Mutational analysis of a minibinder against a 1,2-dihydroxy-3-keto-5-methylthiopentene dioxygenase homolog

The target was a 1,2-dihydroxy-3-keto-5-methylthiopentene dioxygenase homolog from Ascarididae, or possibly one domain of it.

Target sequence: MHAWQMERYACGDRRLPHHVFPPKILTPDQLHTLTGVVYYKVDIDDPNALKKRLSKVKSERNVSSSDIFQINSSFPDFEQKLEELYEPVVKDEDSVYLIMEGSAYYDVEKEEDDWIRINVEKGDLLVIPKGLPHRFTVTPKVHVFKNSSFTEKQ

Starting binder sequence: SRAPIRIKEINQRKEGDDLFVAVYFIMDGELYEMLFKLDLNGSDGLDNATLEVRVLNEGEASELIKNPDPELVERVLEKAREIVRAQ

Every binding outcome here was derived from a predicted interface, so structures and outcomes alike were computed rather than measured.

Round 1. If the binder carried F36->M, binding to the target was predicted to be comparable to that of the starting design, which served as the first baseline. Binder F36, on strand 3, only grazed target F21, and methionine did the same. Neighboring binder L35 lost its contact with target P23 at no evident cost. The exchange of one large hydrophobic side chain for another was apparently tolerated at this marginal position, and the mutation was not kept.

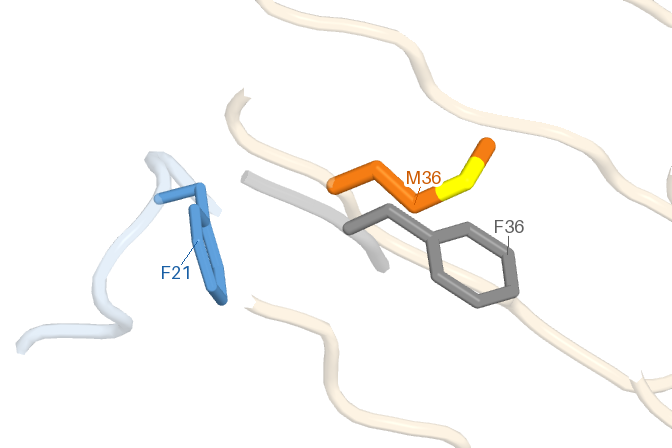
Binder mutation F36->M beside target F21, with the old side chain in gray, the new one in orange and the target in blue. Dashes in these pictures mark polar contacts in a single prediction; the text follows the consensus of the predictions, so the two can differ.

Round 2. L35->Y was predicted to weaken binding. In the baseline, binder L35 on strand 3 rested against target F21 and P23, two nonpolar rings well suited to an aliphatic partner. The variant could not be placed reliably on the target, so its contacts were unknown. Tyrosine may have been too bulky or too polar for this patch, and leucine was retained.

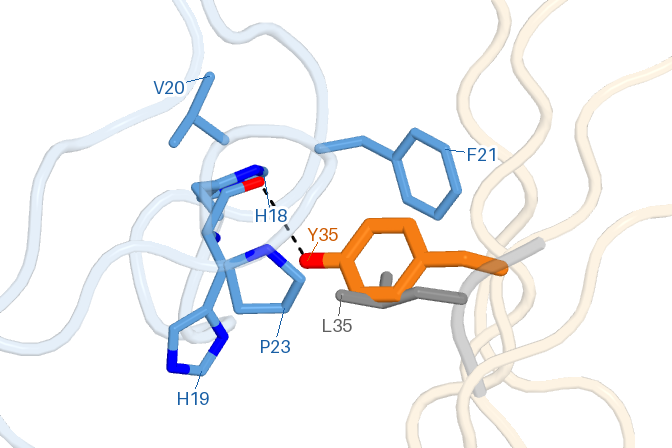
Binder mutation L35->Y with target H18, H19, V20, F21 and P23.

Round 3. Due to F36->K, E52->D and L56->T together, the modeled interaction was severely undermined. On binder strand 4, E52 had lain against target P23 and L56 against target P17, while binder F36 had only brushed target F21. No dependable arrangement of the complex emerged for the variant. The shorter side chains may have fallen short of the two prolines, or lysine may have disturbed a hydrophobic site, but the effects could not be separated. All three mutations were discarded.

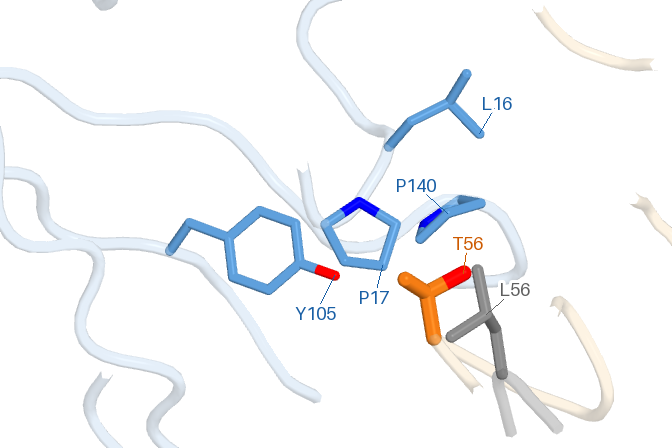
Binder mutation L56->T, with the variant overlaid on the baseline pose, near target L16, P17, Y105 and P140.

Round 4. There was reason to expect that K8->L, F20->Y and F36->M together made binding neither stronger nor weaker. Binder K8 on strand 1 had formed a salt bridge with target D13 and touched target L16, whereas leucine made no lasting contact. On strand 2, tyrosine met target F21 as phenylalanine had. Binder M36 again grazed target F21, and binder L35 again lost target P23. The salt bridge therefore seemed dispensable, unless another mutation compensated for it. The baseline was unchanged.

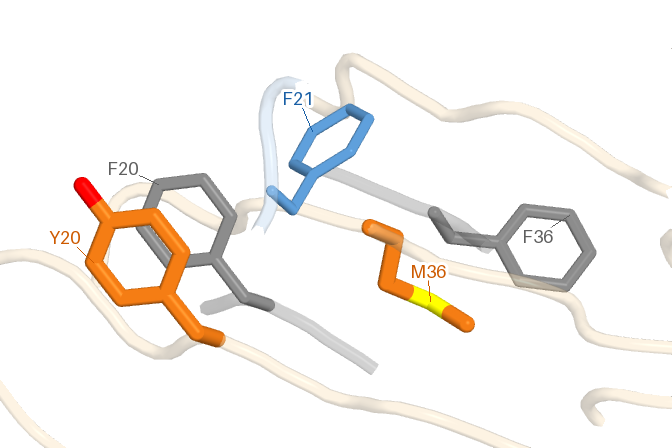
Binder mutations F20->Y and F36->M with target F21.

Round 5. When E58->Y was modeled, the complex with the target was destabilized. Binder E58 on strand 4 had lain against target K141, while the tyrosine settled on target T139 and P140. Elsewhere, binder A22 and L35 gained contacts with target F21 and H19, respectively. However, binder Y24 lost its hydrogen bond to the backbone of target H18, and binder K37 left target F21. The added packing perhaps failed to repay the removal of an acidic group from beside a lysine, and the mutation was dropped.

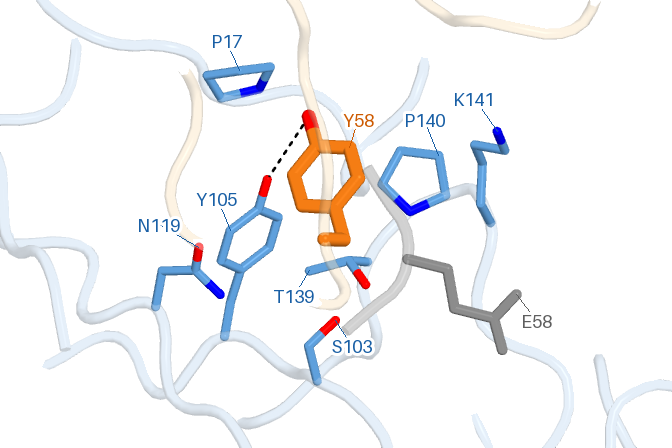
Binder mutation E58->Y among target residues including P17, T139, P140 and K141.

Round 6. The Y24->V variant's predicted grip on the target was far looser than before. Binder Y24 on strand 2 had done two jobs, covering target L16 and P17 and hydrogen bonding to the backbone of target H18. The variant had no well-defined position on the target. Valine is hydrophobic and favors strands, but it lacks both the reach and the hydroxyl group of tyrosine, which probably accounted for the loss. Tyrosine was retained.

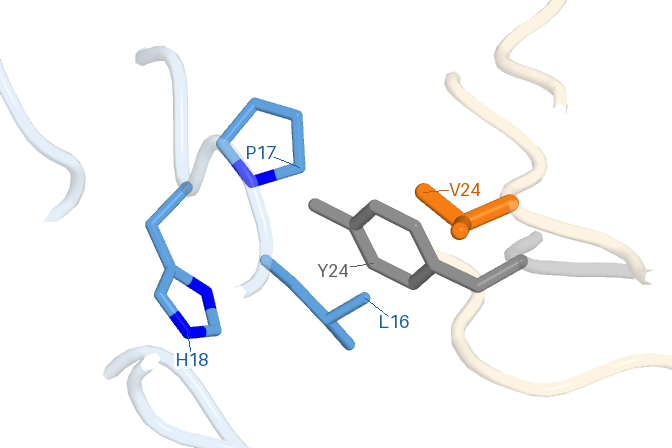
Binder mutation Y24->V with target L16, P17 and H18.

Round 7. If N11->H was made, binding to the target was expected to be better. Binder N11 on strand 1 had only skimmed target C11 and H18, whereas the larger histidine ring lay against target L16. Binder K8 gained packing with target D13, and binder R13 with target F21. Against this, binder E9 came close to the like-charged target D13, binder Y24 lost its bond to the target H18 backbone, and binder L35 and K37 parted from target F21. Closer packing along strand 1 plausibly outweighed these costs. This variant became the baseline.

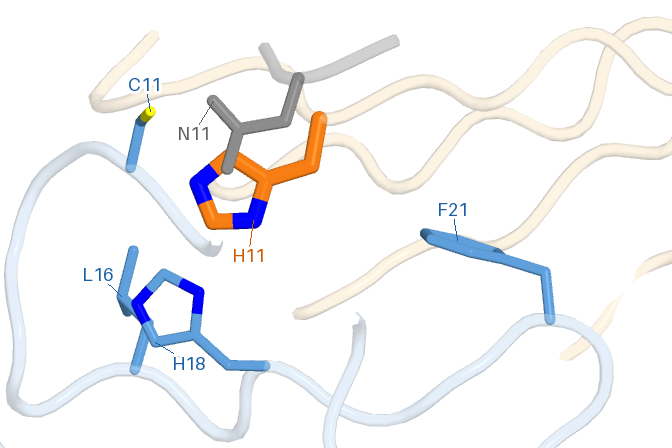
Binder mutation N11->H with target C11, L16, H18 and F21.

Round 8. R54->A improved the computed binding. Binder R54 on strand 4 had touched target H19 in the starting design, but it had no persistent contact in the current baseline, and alanine made none either. The binder nevertheless shifted on the target. Its H11 moved from target L16 to target C11, adding a hydrogen bond to that residue's backbone, and its L31 reached target L16. The packing that binder K8 and R13 had gained in round 7 disappeared. The benefit seemed indirect, as though removing a long, charged side chain had let the binder seat differently. R54->A was carried forward with N11->H.

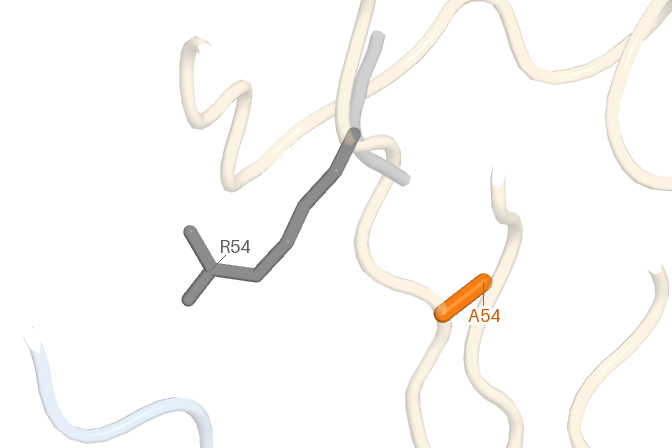
Binder mutation R54->A, with the earlier binder overlaid on the new pose and no target residue near enough to draw.

Round 9. Due to Q12->I, the predicted interaction was greatly undermined. Neither glutamine nor isoleucine at this strand 1 position engaged the target consistently, but adjacent binder H11 lost its hydrogen bond to the backbone of target C11. A branched hydrophobic residue may have altered how the strand presented the histidine, although the contacts hardly explained so large an effect. The mutation was rejected.

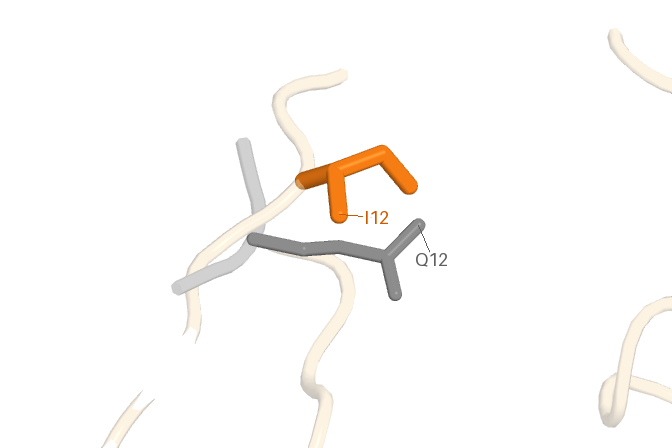
Binder mutation Q12->I, with no target residue close enough to show.

Round 10. There was reason to expect that P4->E, D44->S and V53->E together made binding much weaker. Binder P4 and D44 sat in loops without stable target contacts, while binder V53 on strand 4 lay against target F21. The variant's placement was too uncertain to assign new contacts. A carboxylate would be a poor partner for a phenyl ring, which made V53->E a plausible cause, but effects of the loop mutations on the fold could not be excluded. None was kept.

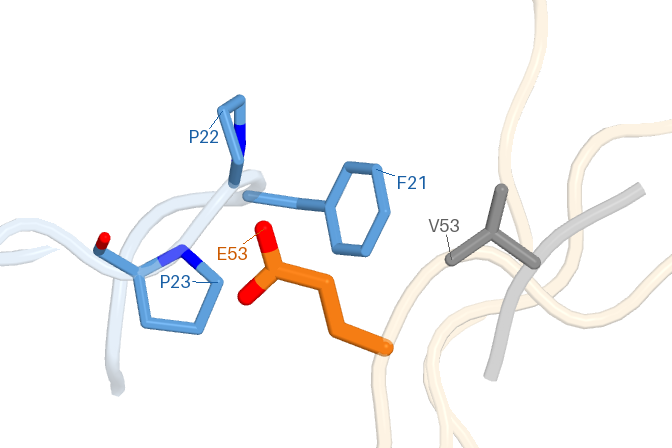
Binder mutation V53->E, with the variant superimposed on the baseline pose, beside target F21, P22 and P23.

Round 11. When F20->I, V55->T and S62->G were modeled together, the complex was stabilized. Binder I20 on strand 2 preserved the contact with target F21, and binder T55 on strand 4 preserved that with target P23. Binder loop residue S62 had leaned on target W4, whereas glycine only skirted target W4, H19 and I25. Nearby, binder E60 gained a hydrogen bond to target S103. Binder R13 also gained packing with target E7, while binder L31 lost target P140. Glycine may have let the loop settle more favorably, but no single mutation could be credited. All three entered the baseline.

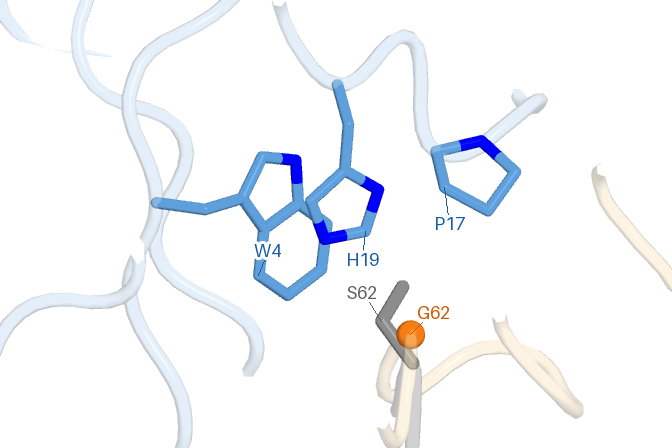
Binder mutation S62->G with target W4, P17 and H19.

Round 12. With E9->I, R13->A and I20->L, the variant's modeled grip on the target was much looser than before. On strand 1, binder E9 had contacted target G12, D13 and L16 and hydrogen bonded to the D13 backbone, despite the like charges. Binder R13 had lain along target E7 and Y9, forming a salt bridge with the former, and binder I20 had met target F21. No trustworthy binding mode was obtained. Removing two polar anchors seemed a likelier cause than the conservative change to leucine, though none was tested alone. The baseline stood.

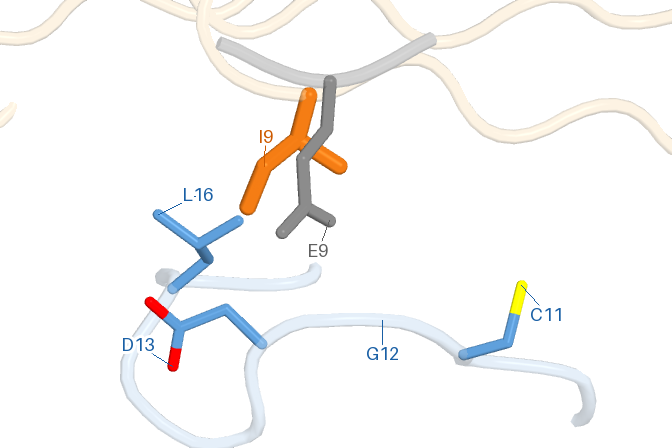
Binder mutation E9->I, with the variant overlaid on the baseline pose, near target C11, G12, D13 and L16.

Round 13. If E33->Q was made, binding was predicted to be far poorer. Binder E33 on strand 3 had hydrogen bonded to the backbone of target H18 and H19 and to the H19 side chain. Glutamine still touched target H19 but made none of these bonds. Binder Y24 also lost a hydrogen bond to target H18, and binder E9 and L35 lost packing with target D13 and H19, respectively, although binder L64 gained target P23. The site appeared to need a carboxylate, whose two oxygens both accept hydrogen bonds, and a neutral amide of similar shape did not suffice. Glutamate was retained.

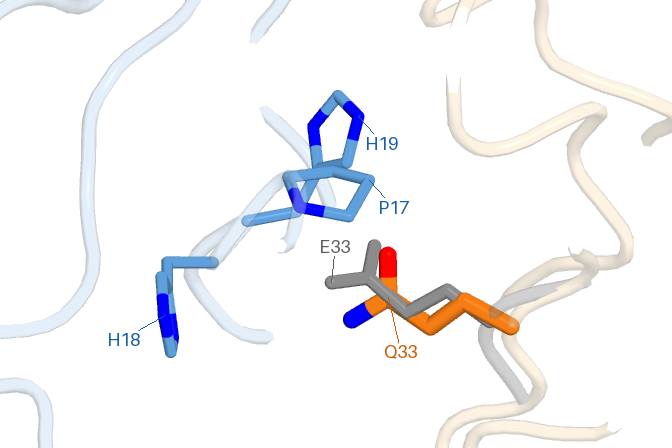
Binder mutation E33->Q with target P17, H18 and H19.

Round 14. G59->I weakened the predicted binding. Binder G59, in a loop, had scarcely reached target P17, while isoleucine covered both target P17 and P140. Binder L31, E33 and L64 gained contacts with target P140, P17 and P23, respectively. However, binder Y24 lost its packing with target P17 and a hydrogen bond to target H18, and binder T55 left target P23. The added bulk may have displaced the tyrosine, or the loop may have needed glycine's flexibility. The mutation was not kept.

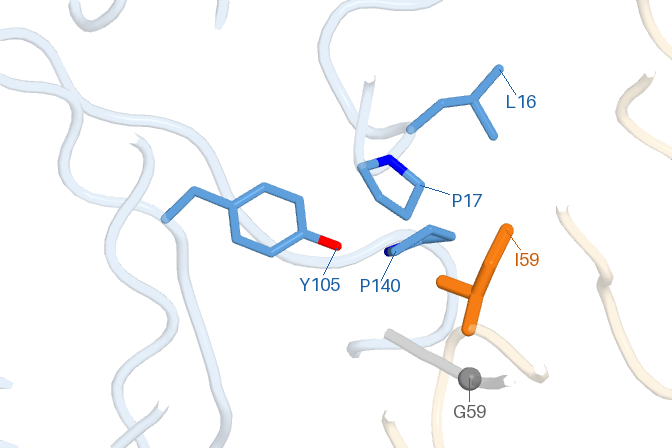
Binder mutation G59->I with target L16, P17, Y105 and P140.

Round 15. Due to E9->Y, E30->N and V53->I together, the computed interaction was strongly undermined. Binder Y9 kept contact with target G12 and L16 and added target C11, but it left target D13 and bonded to the G12 backbone instead. On strand 3, binder E30 had formed a salt bridge with target K141, which the shorter, neutral asparagine hardly reached. Binder I53 met target F21 as valine had. Binder L31 regained target P140, but binder H11 and Y24 lost their bonds to the backbone of target C11 and H18, respectively. The lost polar contacts probably mattered most, though each mutation's share was unknown. The set was discarded.

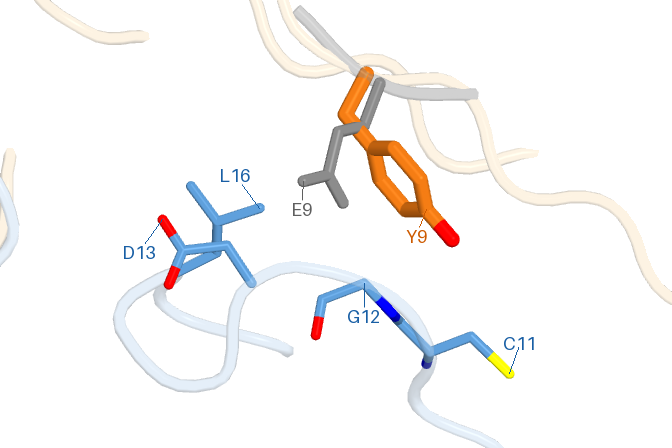
Binder mutation E9->Y with target C11, G12, D13 and L16.

Round 16. There was reason to expect that L64->V made binding weaker. Binder L64, in a loop, had made only glancing contact with target P23, whereas valine sat against both target P23 and I25. This added packing did not explain the decline, and leucine was retained.

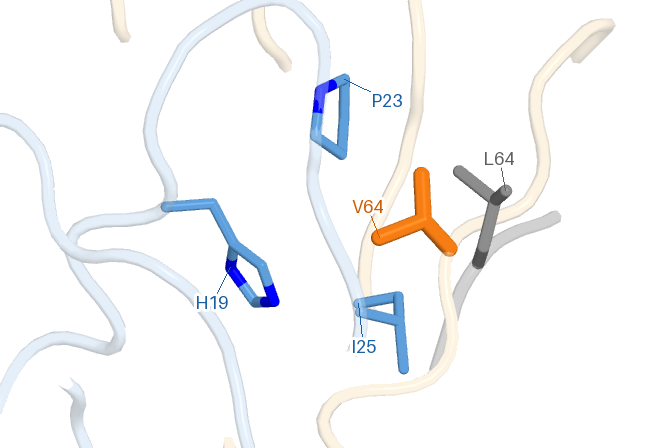
Binder mutation L64->V with target H19, P23 and I25.

The best design overall was the round 11 baseline, carrying N11->H, F20->I, R54->A, V55->T and S62->G. It was predicted to bind far better than the starting design, and its interface was modeled with confidence.

Final binder sequence: SRAPIRIKEIHQRKEGDDLIVAVYFIMDGELYEMLFKLDLNGSDGLDNATLEVATLNEGEAGELIKNPDPELVERVLEKAREIVRAQ

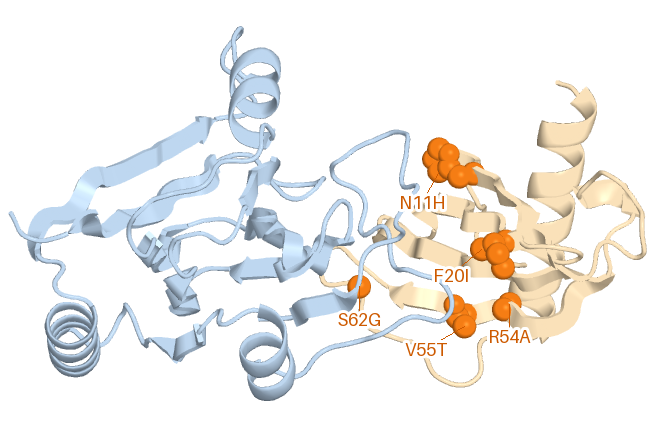
The whole final complex, with the target in pale blue, the binder in pale orange and side chains differing from the start as orange spheres.

The predictions favored a binder whose strands made specific hydrogen bonds to the target loop spanning C11 to H19. The clearest preferences were for tyrosine at binder position 24, covering target L16 and P17 while bonding to H18, and glutamate at position 33, bonding to target H18 and H19. Histidine was preferred to asparagine at binder position 11, beside target C11. Combined mutations gave less direct support for keeping binder E9 at the target D13 backbone, binder R13 opposite target E7 and binder E30 opposite target K141.

Around target F21 and P23, the models favored uncharged side chains of moderate size, as in binder I20, L35, V53 and T55, although aromatic residues were also accommodated at position 20. They also favored alanine over arginine at binder position 54 and the retention of binder Q12, E58, G59 and L64. Changes to avoid included shortening binder Y24, neutralizing binder E33, placing tyrosine at position 35 and, probably, introducing an acidic group against target F21. Extra hydrophobic contact alone was not a reliable route to better predicted binding.